# Tuning a minibinder against Shewanella CcmA

Target, the cell shape determination protein CcmA from Shewanella: MFRQKQPANPLSFIAQECHLTGKLIFSGDVLIAGHVSGDIKAQGNVTIEPNGTVDGDILCRELMIAGQLAGKARCKKITLHEQGIFEGDAYCENIEILDGGQFLGYRHREPLTKTPSES

Starting minibinder, 67 residues: PRLTMDEDNYLLDENGEIVAHVALGILTMPKSLGPTSKQIAELMEAFKKSREAFVRLFEKILEEAAQ

Folding the sequences together gives this model.
């Protein structure tokens, strides 16, 4: 590799106007205010902001859903925020549903070794 | 700090180190800057106007963080 292409310990923000399709790989944390159709693999934490939507699968450390997720999530902990909607399958050790959050699907307990670890 | 943005929208410091990158509606920066959601939104609004507006706003945020 001739040049590093990212800041150290990155935080990536997907803008509200943005529509992304495919497999997205992030080496740090991700904030999603826009729309993703496909898969997200992040080495850090993922937050779906109130106007954000993800249609597909997420693999990350911890996931906070204040917007919408339709698909599968694999992580250590899911926090479903007051206006958050999660439709699908959760593979996690812990799930916290704040008052008003909606989980429409199935929760499966997963071992920690299946989620990305962040040092 | 004086920052410059290259042709691929990498924001560089005076030493040529990457401070931020904008591509495909994705803004990437160091988590350690600790930007608020409002600051991130303002940066993306500035980028819509011009690259120069984005660079100037980013410089202001860095100056405030360095107090």
């Amino acid at each position: 590799m001739f040049r590093q292409k990212q800041p150290a310990n990155p935080l990536s923000f997907i803008a509200q106007e943005c529509h992304l399709t495919g497999k997205l790989i992030f080496s740090g944390d991700v904030l999603i205010a826009g729309h993703v159709s496909g898969d997200i693999k992040a080495q850090g934490n993922v937050t779906i902001e109130p106007n954000g939507t993800v249609d597909g699968d997420i693999l990350c450390r911890e996931l906070m859903i204040a917007g919408q997720l339709a698909g599968k999530a694999r992580c250590k902990k899911i926090t479903l925020h007051e206006q958050g909607i999660f439709e699908g399958d959760a593979y996690c050790e812990n799930i916290e549903i704040l008052d008003g959050g909606q989980f429409l699907g199935y929760r499966h307990r997963e071992p920690l070794t299946k989620t990305p670890s962040e040092s | 700090p004086r920052l410059t943005m290259d042709e691929d929208n990498y924001l560089l410091d005076e030493n040529g180190e990457i401070v931020a990158h904008v591509a495909l509606g994705i803004l990437t920066m160091p988590k350690s800057l600790g930007p608020t959601s409002k600051q991130i939104a303002e940066l993306m609004e500035a980028f819509k106007k011009s690259r120069e507006a984005f660079v100037r706003l980013f410089e202001k945020i860095l100056e405030e963080a360095a107090q």

The site lay mostly near the target's N-terminus. Binder residues 25 to 31, the fourth strand and its flanking loops, ran antiparallel to a target strand. Binder Gly25, Leu27, Met29 and Lys31 made backbone hydrogen bonds with target Ala15, Phe13, Leu11 and Asn9, respectively. The binder's first helix covered target Phe13 and reached Glu17, while binder Asp6, Tyr10 and Ile18 met the target's N-terminal tail.

All structures and binding effects described here were computed, and none were measured. Each mutant was built on and compared with the best design up to that point, called the baseline.

## The paired strand and the target's tail

The first mutant carried two swaps, threonine 28 to valine and lysine 31 to histidine. Its predicted hold on the target was looser. Binder Thr28 had rested against target Pro7 and hydrogen-bonded to Ser12, whereas valine, which lacks a hydroxyl, only leaned on Ser12. Binder His31 kept the backbone bond to target Asn9 and touched Leu11, but reduced lysine's salt bridge with target Asp29 to a hydrogen bond. Binder Ile18 also lost its contact with target Pro7. Giving up the charge pair was a plausible cost, though the two swaps were not separated.

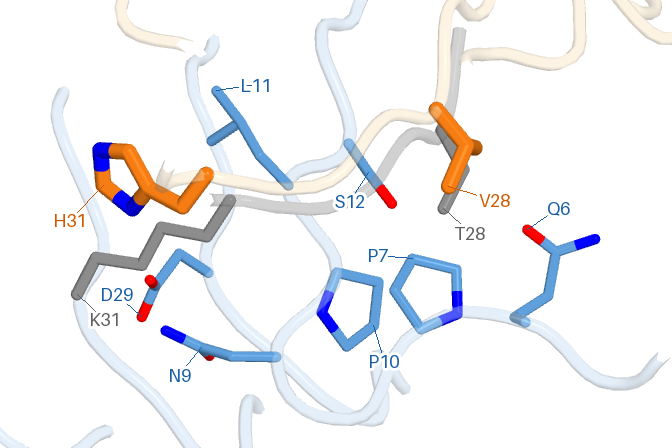
Threonine 28 to valine and lysine 31 to histidine near target Pro7, Ser12 and Asp29, with old side chains in gray, new ones in orange and target residues in blue. These views use one predicted model apiece and draw its polar contacts as dashes; only those that persist from model to model count as bonds in the text.

The binder was next changed by swapping leucine 27 to arginine, in the paired strand. What followed was a large impairment of predicted binding. Leu27 had been bonded through its backbone to target Phe13, and the mutant could not be placed reliably on the target. Arginine has the same backbone groups, so the likely trouble was a long, charged side chain next to a nonpolar surface.

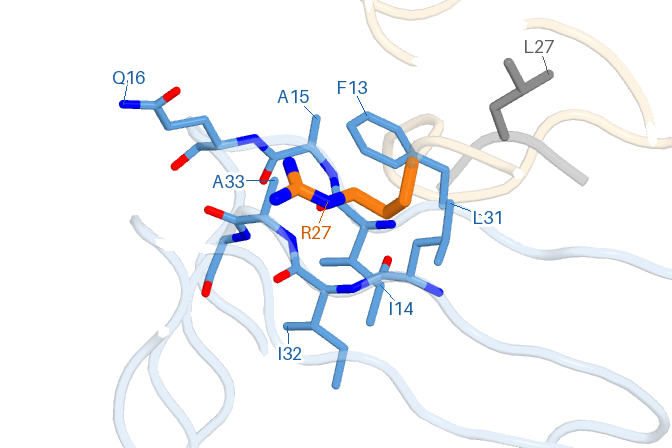
Leucine 27 to arginine, laid onto the baseline's pose, with target Phe13, Ala15 and Leu31.

So here was the deal with threonine 28 to phenylalanine plus proline 30 to tyrosine: this mutant was predicted to bind far worse. Both original strand residues had sat against target Pro7, and with the swaps no dependable binding arrangement emerged. Two aromatic rings may have been too bulky for the space beside the target's tail.

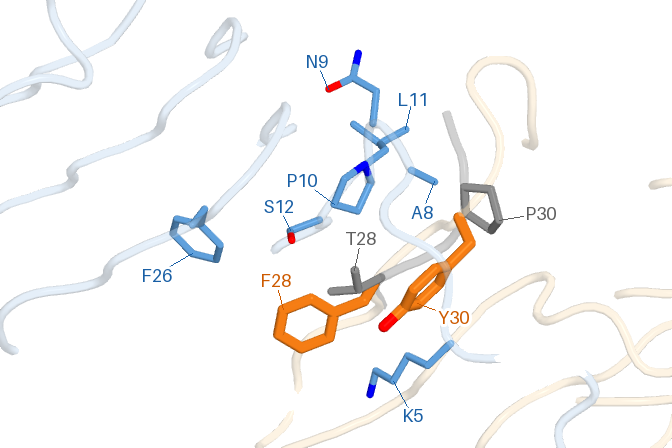
Threonine 28 to phenylalanine and proline 30 to tyrosine, with target Ala8, Pro10 and Ser12.

The next swap, in a binder loop, was isoleucine 18 to glutamine. The modelled effect was a looser hold. Isoleucine had nestled against target Lys5 and Pro7, while glutamine only grazed Lys5, Gln6 and Pro7. A proline ring and the carbon stem of a lysine offer a small greasy surface, which probably suited a branched hydrocarbon better than a flexible amide.

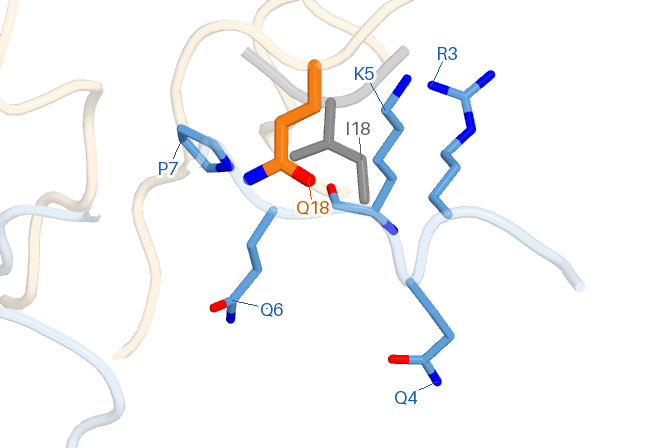
Isoleucine 18 to glutamine beside target Lys5, Gln6 and Pro7.

Back on the strand, leucine 27 was changed to threonine, and computed binding was severely impaired. In place of leucine's backbone pairing with target Phe13, there was no trustworthy complex to inspect. Threonine is uncharged and usually comfortable in strands, so the result suggested that leucine's size and hydrophobicity mattered, perhaps for supporting the strand in its binding position.

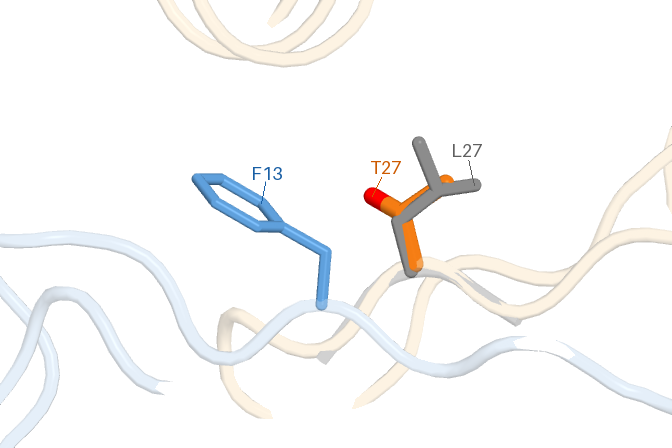
Leucine 27 to threonine next to target Phe13.

As for the threonine 28 to leucine mutant, it was expected to bind far worse. Threonine had fitted against target Pro7 and Ser12, but the leucine version found no clear seat on the target. This single swap pointed to a limit on shape: threonine is compact and branches at its beta carbon, which favors a strand, while leucine branches farther out and needs more room.

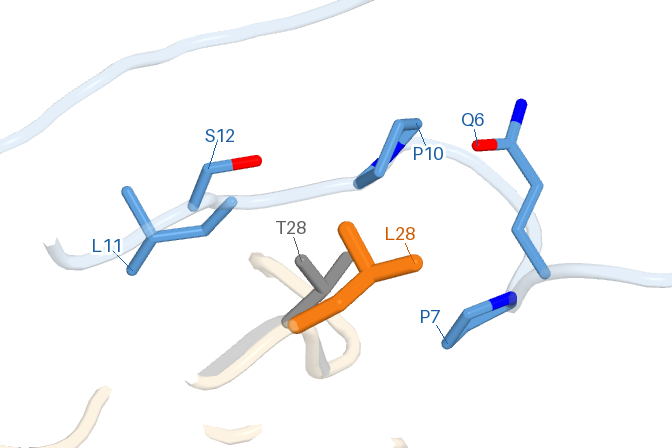
Threonine 28 to leucine, with target Pro7, Pro10 and Ser12.

Two swaps then came together, isoleucine 18 to arginine and isoleucine 26 to valine. The predicted grip loosened. Binder Arg18 made no lasting contact where isoleucine had met target Lys5 and Pro7. On the strand, binder Ile26 had reached a hydrophobic patch of target Ile14, Leu20 and Phe26, and valine, one carbon smaller, merely brushed Ile14, Leu20 and their neighbors. Binder Thr28 also came off target Pro7. Lost nonpolar contact at either swapped position could have been responsible.

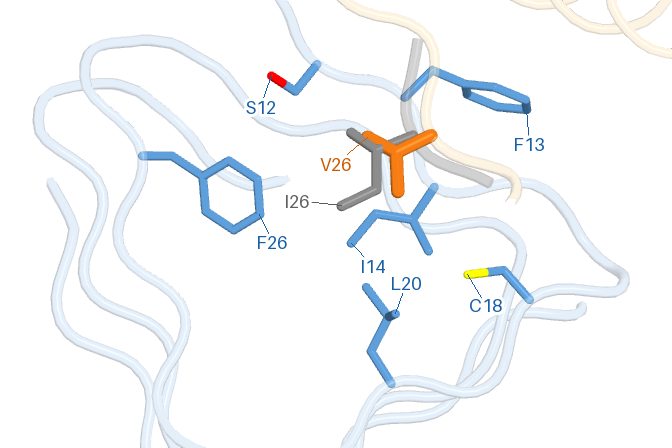
Isoleucine 26 to valine, with target Ile14, Leu20 and Phe26.

## Around target Phe13, Asp29 and Glu49

The baseline, still the starting design, was changed in its first helix by swapping isoleucine 40 to alanine. What followed was a large enhancement of predicted binding, and this mutant became the baseline. Alanine lay against target Phe13 just as isoleucine had, and binder Ala41 now joined it there. The smaller side chain may have let the helix settle more snugly over the ring, and alanine's strong preference for helices could also have helped.

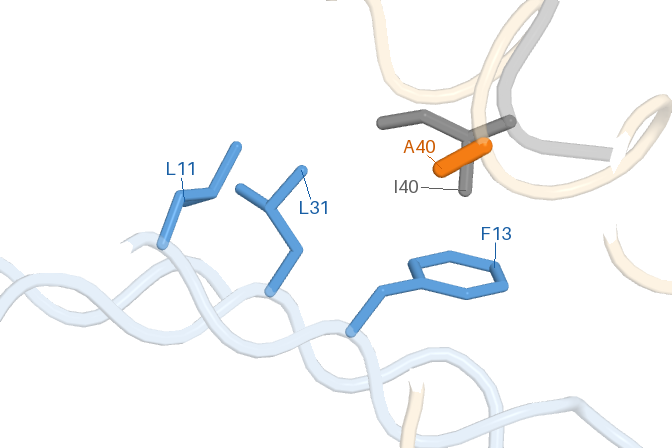
Isoleucine 40 to alanine, with target Leu11, Phe13 and Leu31.

Here was the deal with isoleucine 26 to asparagine plus leucine 27 to alanine: the mutant was modelled as binding far worse. In the new baseline, binder Ile26 touched target Leu20 and binder Leu27 paired with target Phe13, but the mutant's position was too uncertain to assign contacts. Stripping hydrophobic bulk from both faces of the strand was a likely cause, in line with the earlier swaps at these positions.

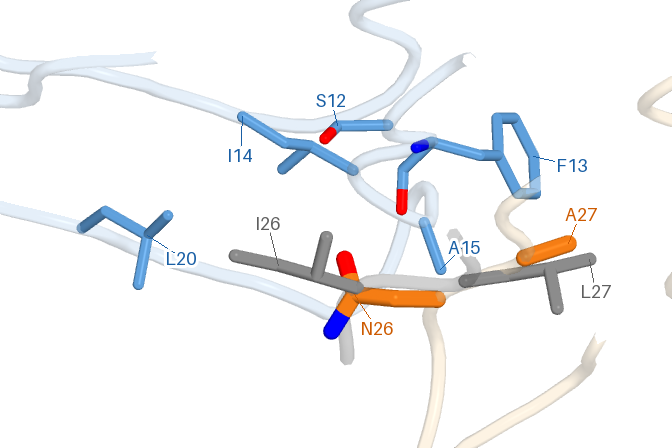
Isoleucine 26 to asparagine and leucine 27 to alanine, with target Phe13, Ile14 and Leu20.

Just past the strand, the swap was lysine 31 to tyrosine. The computed hold was far looser. Lysine had combined a backbone bond to target Asn9, close contact with Asn9 and Asp29, and a salt bridge to Asp29. Tyrosine yielded no convincing complex. Like histidine before it, it put a ring in place of a flexible, positively charged chain, which the target's aspartate appeared to prefer.

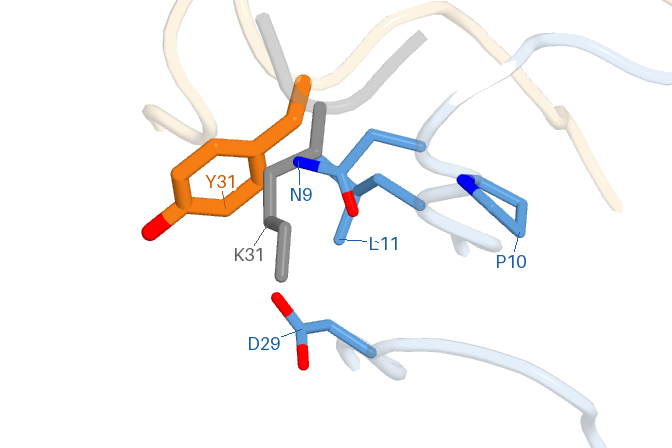
Lysine 31 to tyrosine near target Asn9 and Asp29.

The binder was then altered in both helices, with serine 37 to alanine in the first and alanine 53 to glutamate in the second. Predicted binding was enhanced, and both swaps were carried forward. Binder Ser37 had hydrogen-bonded to target Glu49, and alanine simply rested against that residue. Binder position 53 had no persistent target contact before or after. The contacts alone did not explain the gain. Better helix stability was one possibility, but neither swap could be credited individually.

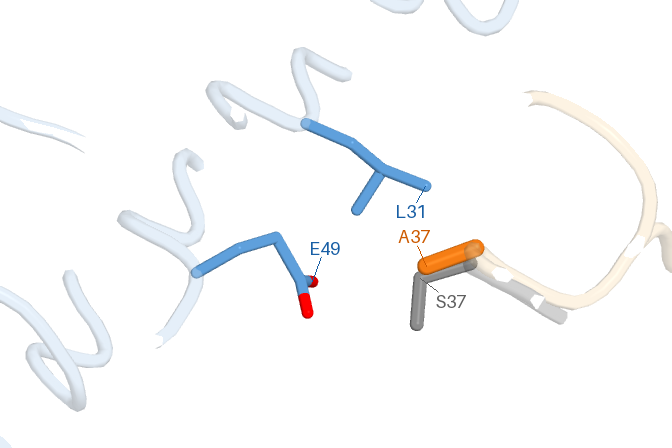
Serine 37 to alanine, with target Leu31 and Glu49.

## From target Arg3 along the strand to Glu17

The mutant combining leucine 12 to glutamate with leucine 27 to glutamate was predicted to bind far worse. Binder Leu12, on the second strand, had only skimmed target Arg3, while binder Leu27 had paired with target Phe13. A glutamate near an arginine might form a salt bridge, but there was no reliable structure in which to look for one. The other swaps at position 27 made it the main suspect, without clearing position 12.

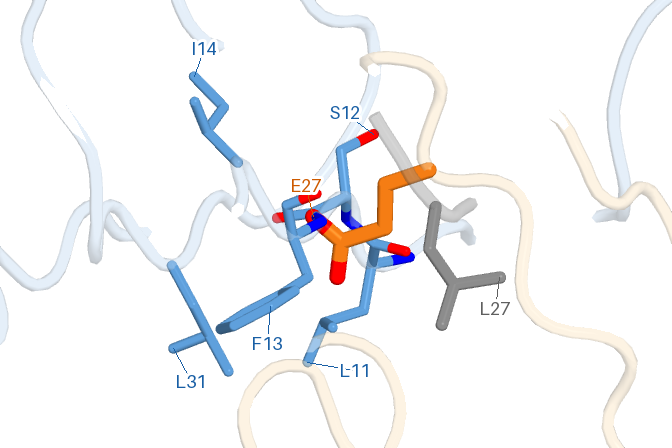
Leucine 27 to glutamate, laid onto the baseline's pose, with target Leu11, Phe13 and Leu31.

On the binder's first strand, the swap was aspartate 6 to glutamate. The expected effect on its hold was a loosening. Aspartate had formed a salt bridge with target Arg3, whereas glutamate kept no stable contact. Binder Pro35 gained a contact with target Leu11, which evidently did not compensate. Since the charge was unchanged, the extra methylene probably left the carboxylate misplaced or too mobile.

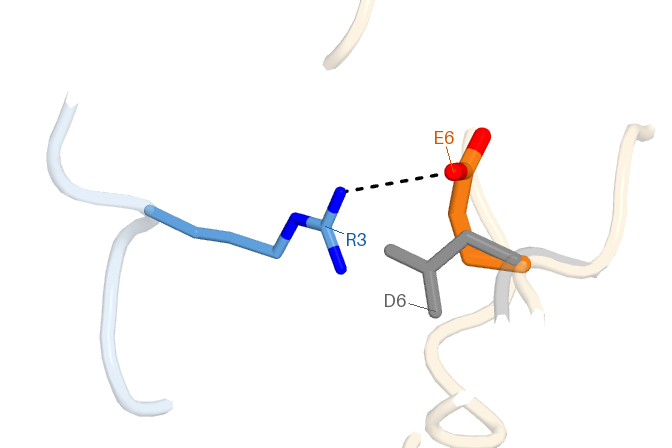
Aspartate 6 to glutamate, with target Arg3.

The binder was next given threonine 28 to valine along with proline 35 to isoleucine. The result was enhanced binding in the prediction, and both swaps entered the baseline. Valine traded threonine's hydrogen bond to target Ser12 for close packing against it, keeping the compact, beta-branched shape. In the loop before the first helix, binder Ile35 made only glancing contact with target Leu11, as proline had, and binder Ile26 lost its contact with target Phe26. These changes offered no clear reason for the improvement. Valine 28 had also been in the weaker first mutant, so its partner swap or the surrounding design probably mattered.

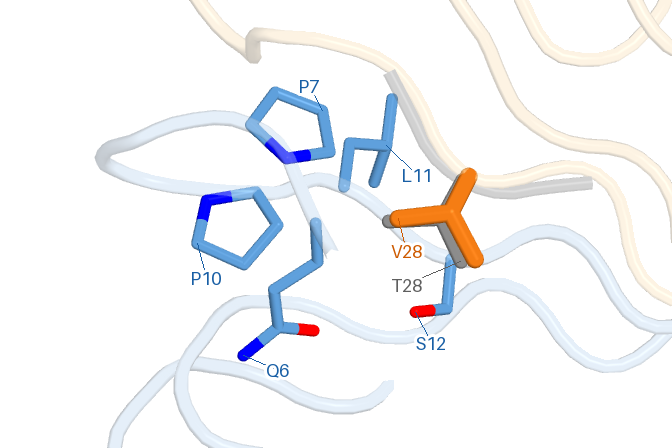
Threonine 28 to valine, with target Pro7, Leu11 and Ser12.

The story with methionine 29 to lysine plus glutamate 45 to arginine was that computed binding got far worse. On the strand, binder Lys29 retained the backbone bond to target Leu11. On the helix, binder Glu45 had been close to the like-charged target Glu17, yet arginine scarcely reached that residue. Meanwhile binder Ala37 left target Glu49, binder Ala41 left target Phe13, and binder Lys48 lost its salt bridge to target Glu17. This looked like a displaced helix, perhaps because lysine disturbed nonpolar packing or because Arg45 repelled its neighbor Lys48.

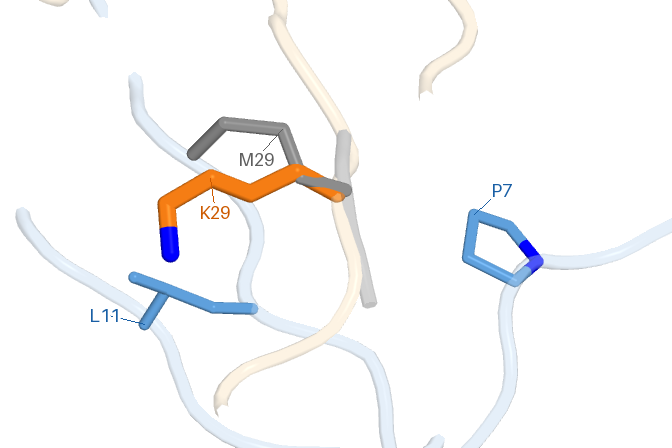
Methionine 29 to lysine, with target Pro7 and Leu11.

At the strand's end, the swap was proline 30 to asparagine. The predicted hold was neither appreciably tighter nor looser, so the baseline stayed. Proline had lain against target Pro7, and asparagine instead hydrogen-bonded to the backbone of target Ala8. One modest interaction seemed to have replaced another of similar worth.

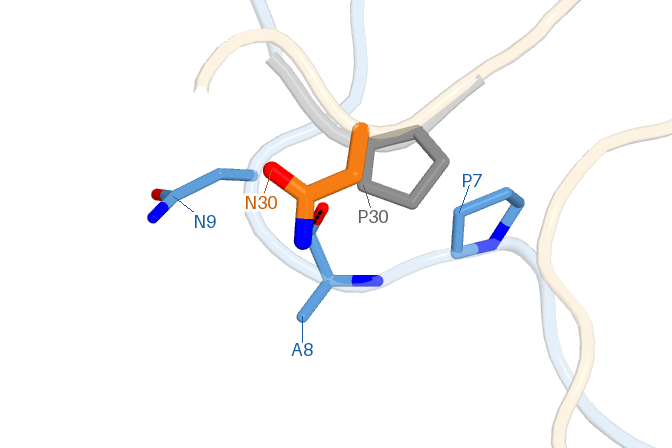
Proline 30 to asparagine, with target Pro7, Ala8 and Asn9.

The binder was also changed by returning valine 28 to threonine and swapping lysine 48 to alanine. Essentially no net effect on modelled binding followed, and neither swap was kept. Where valine had only pressed against target Ser12, threonine hydrogen-bonded to it and touched Pro7, and binder Ile26 regained target Phe26. On the helix, binder Ala48 gave up the salt bridge to target Glu17, but binder Glu45 no longer crowded that same negative charge. The gains and losses may have cancelled, or both swaps may have mattered little.

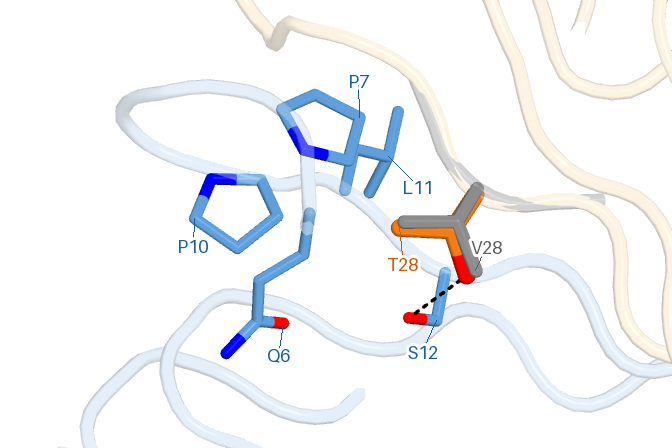
Valine 28 to threonine, with target Pro7, Pro10 and Ser12.

## The interface as a whole

The best design overall was: PRLTMDEDNYLLDENGEIVAHVALGILVMPKSLGITAKQAAELMEAFKKSREEFVRLFEKILEEAAQ

It carried isoleucine 40 to alanine, serine 37 to alanine, alanine 53 to glutamate, threonine 28 to valine and proline 35 to isoleucine. It was predicted to bind far better than the start, with a confidently modelled interface. Of these swaps, only the one at position 40 was tested alone.

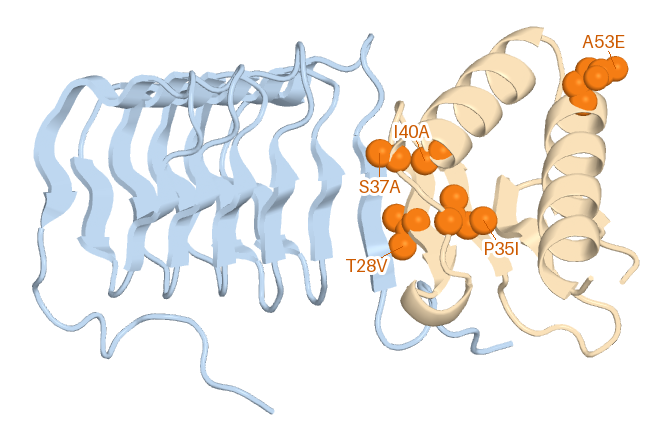
The final complex, with the target in pale blue, the binder in pale orange and side chains that differ from the start as orange spheres.

For this target, the predictions favored a binder strand paired along target Asn9 to Ala15, with a helix lying over Phe13. On the binder's strand, they favored hydrophobic Ile26, Met29 and especially Leu27, though positions 26 and 29 were only changed alongside other swaps. Position 28 suited compact, beta-branched threonine or valine, and position 30 accepted proline or asparagine. On the helix, small Ala40 was the clearest gain, sharing target Phe13 with binder Ala41 and Met44. At the edges, the predictions preferred binder Lys31 opposite target Asp29, nonpolar Ile18 against target Pro7, and aspartate over glutamate at binder position 6, although its salt bridge to target Arg3 was not among the final contacts.

The predictions argued against polar or charged residues at binder position 27, less hydrophobic bulk at 18 or 26, large side chains at 28, and rings in place of Lys31. They also disfavored adding positive charges at binder positions 29 and 45 together, even with target Glu17 nearby.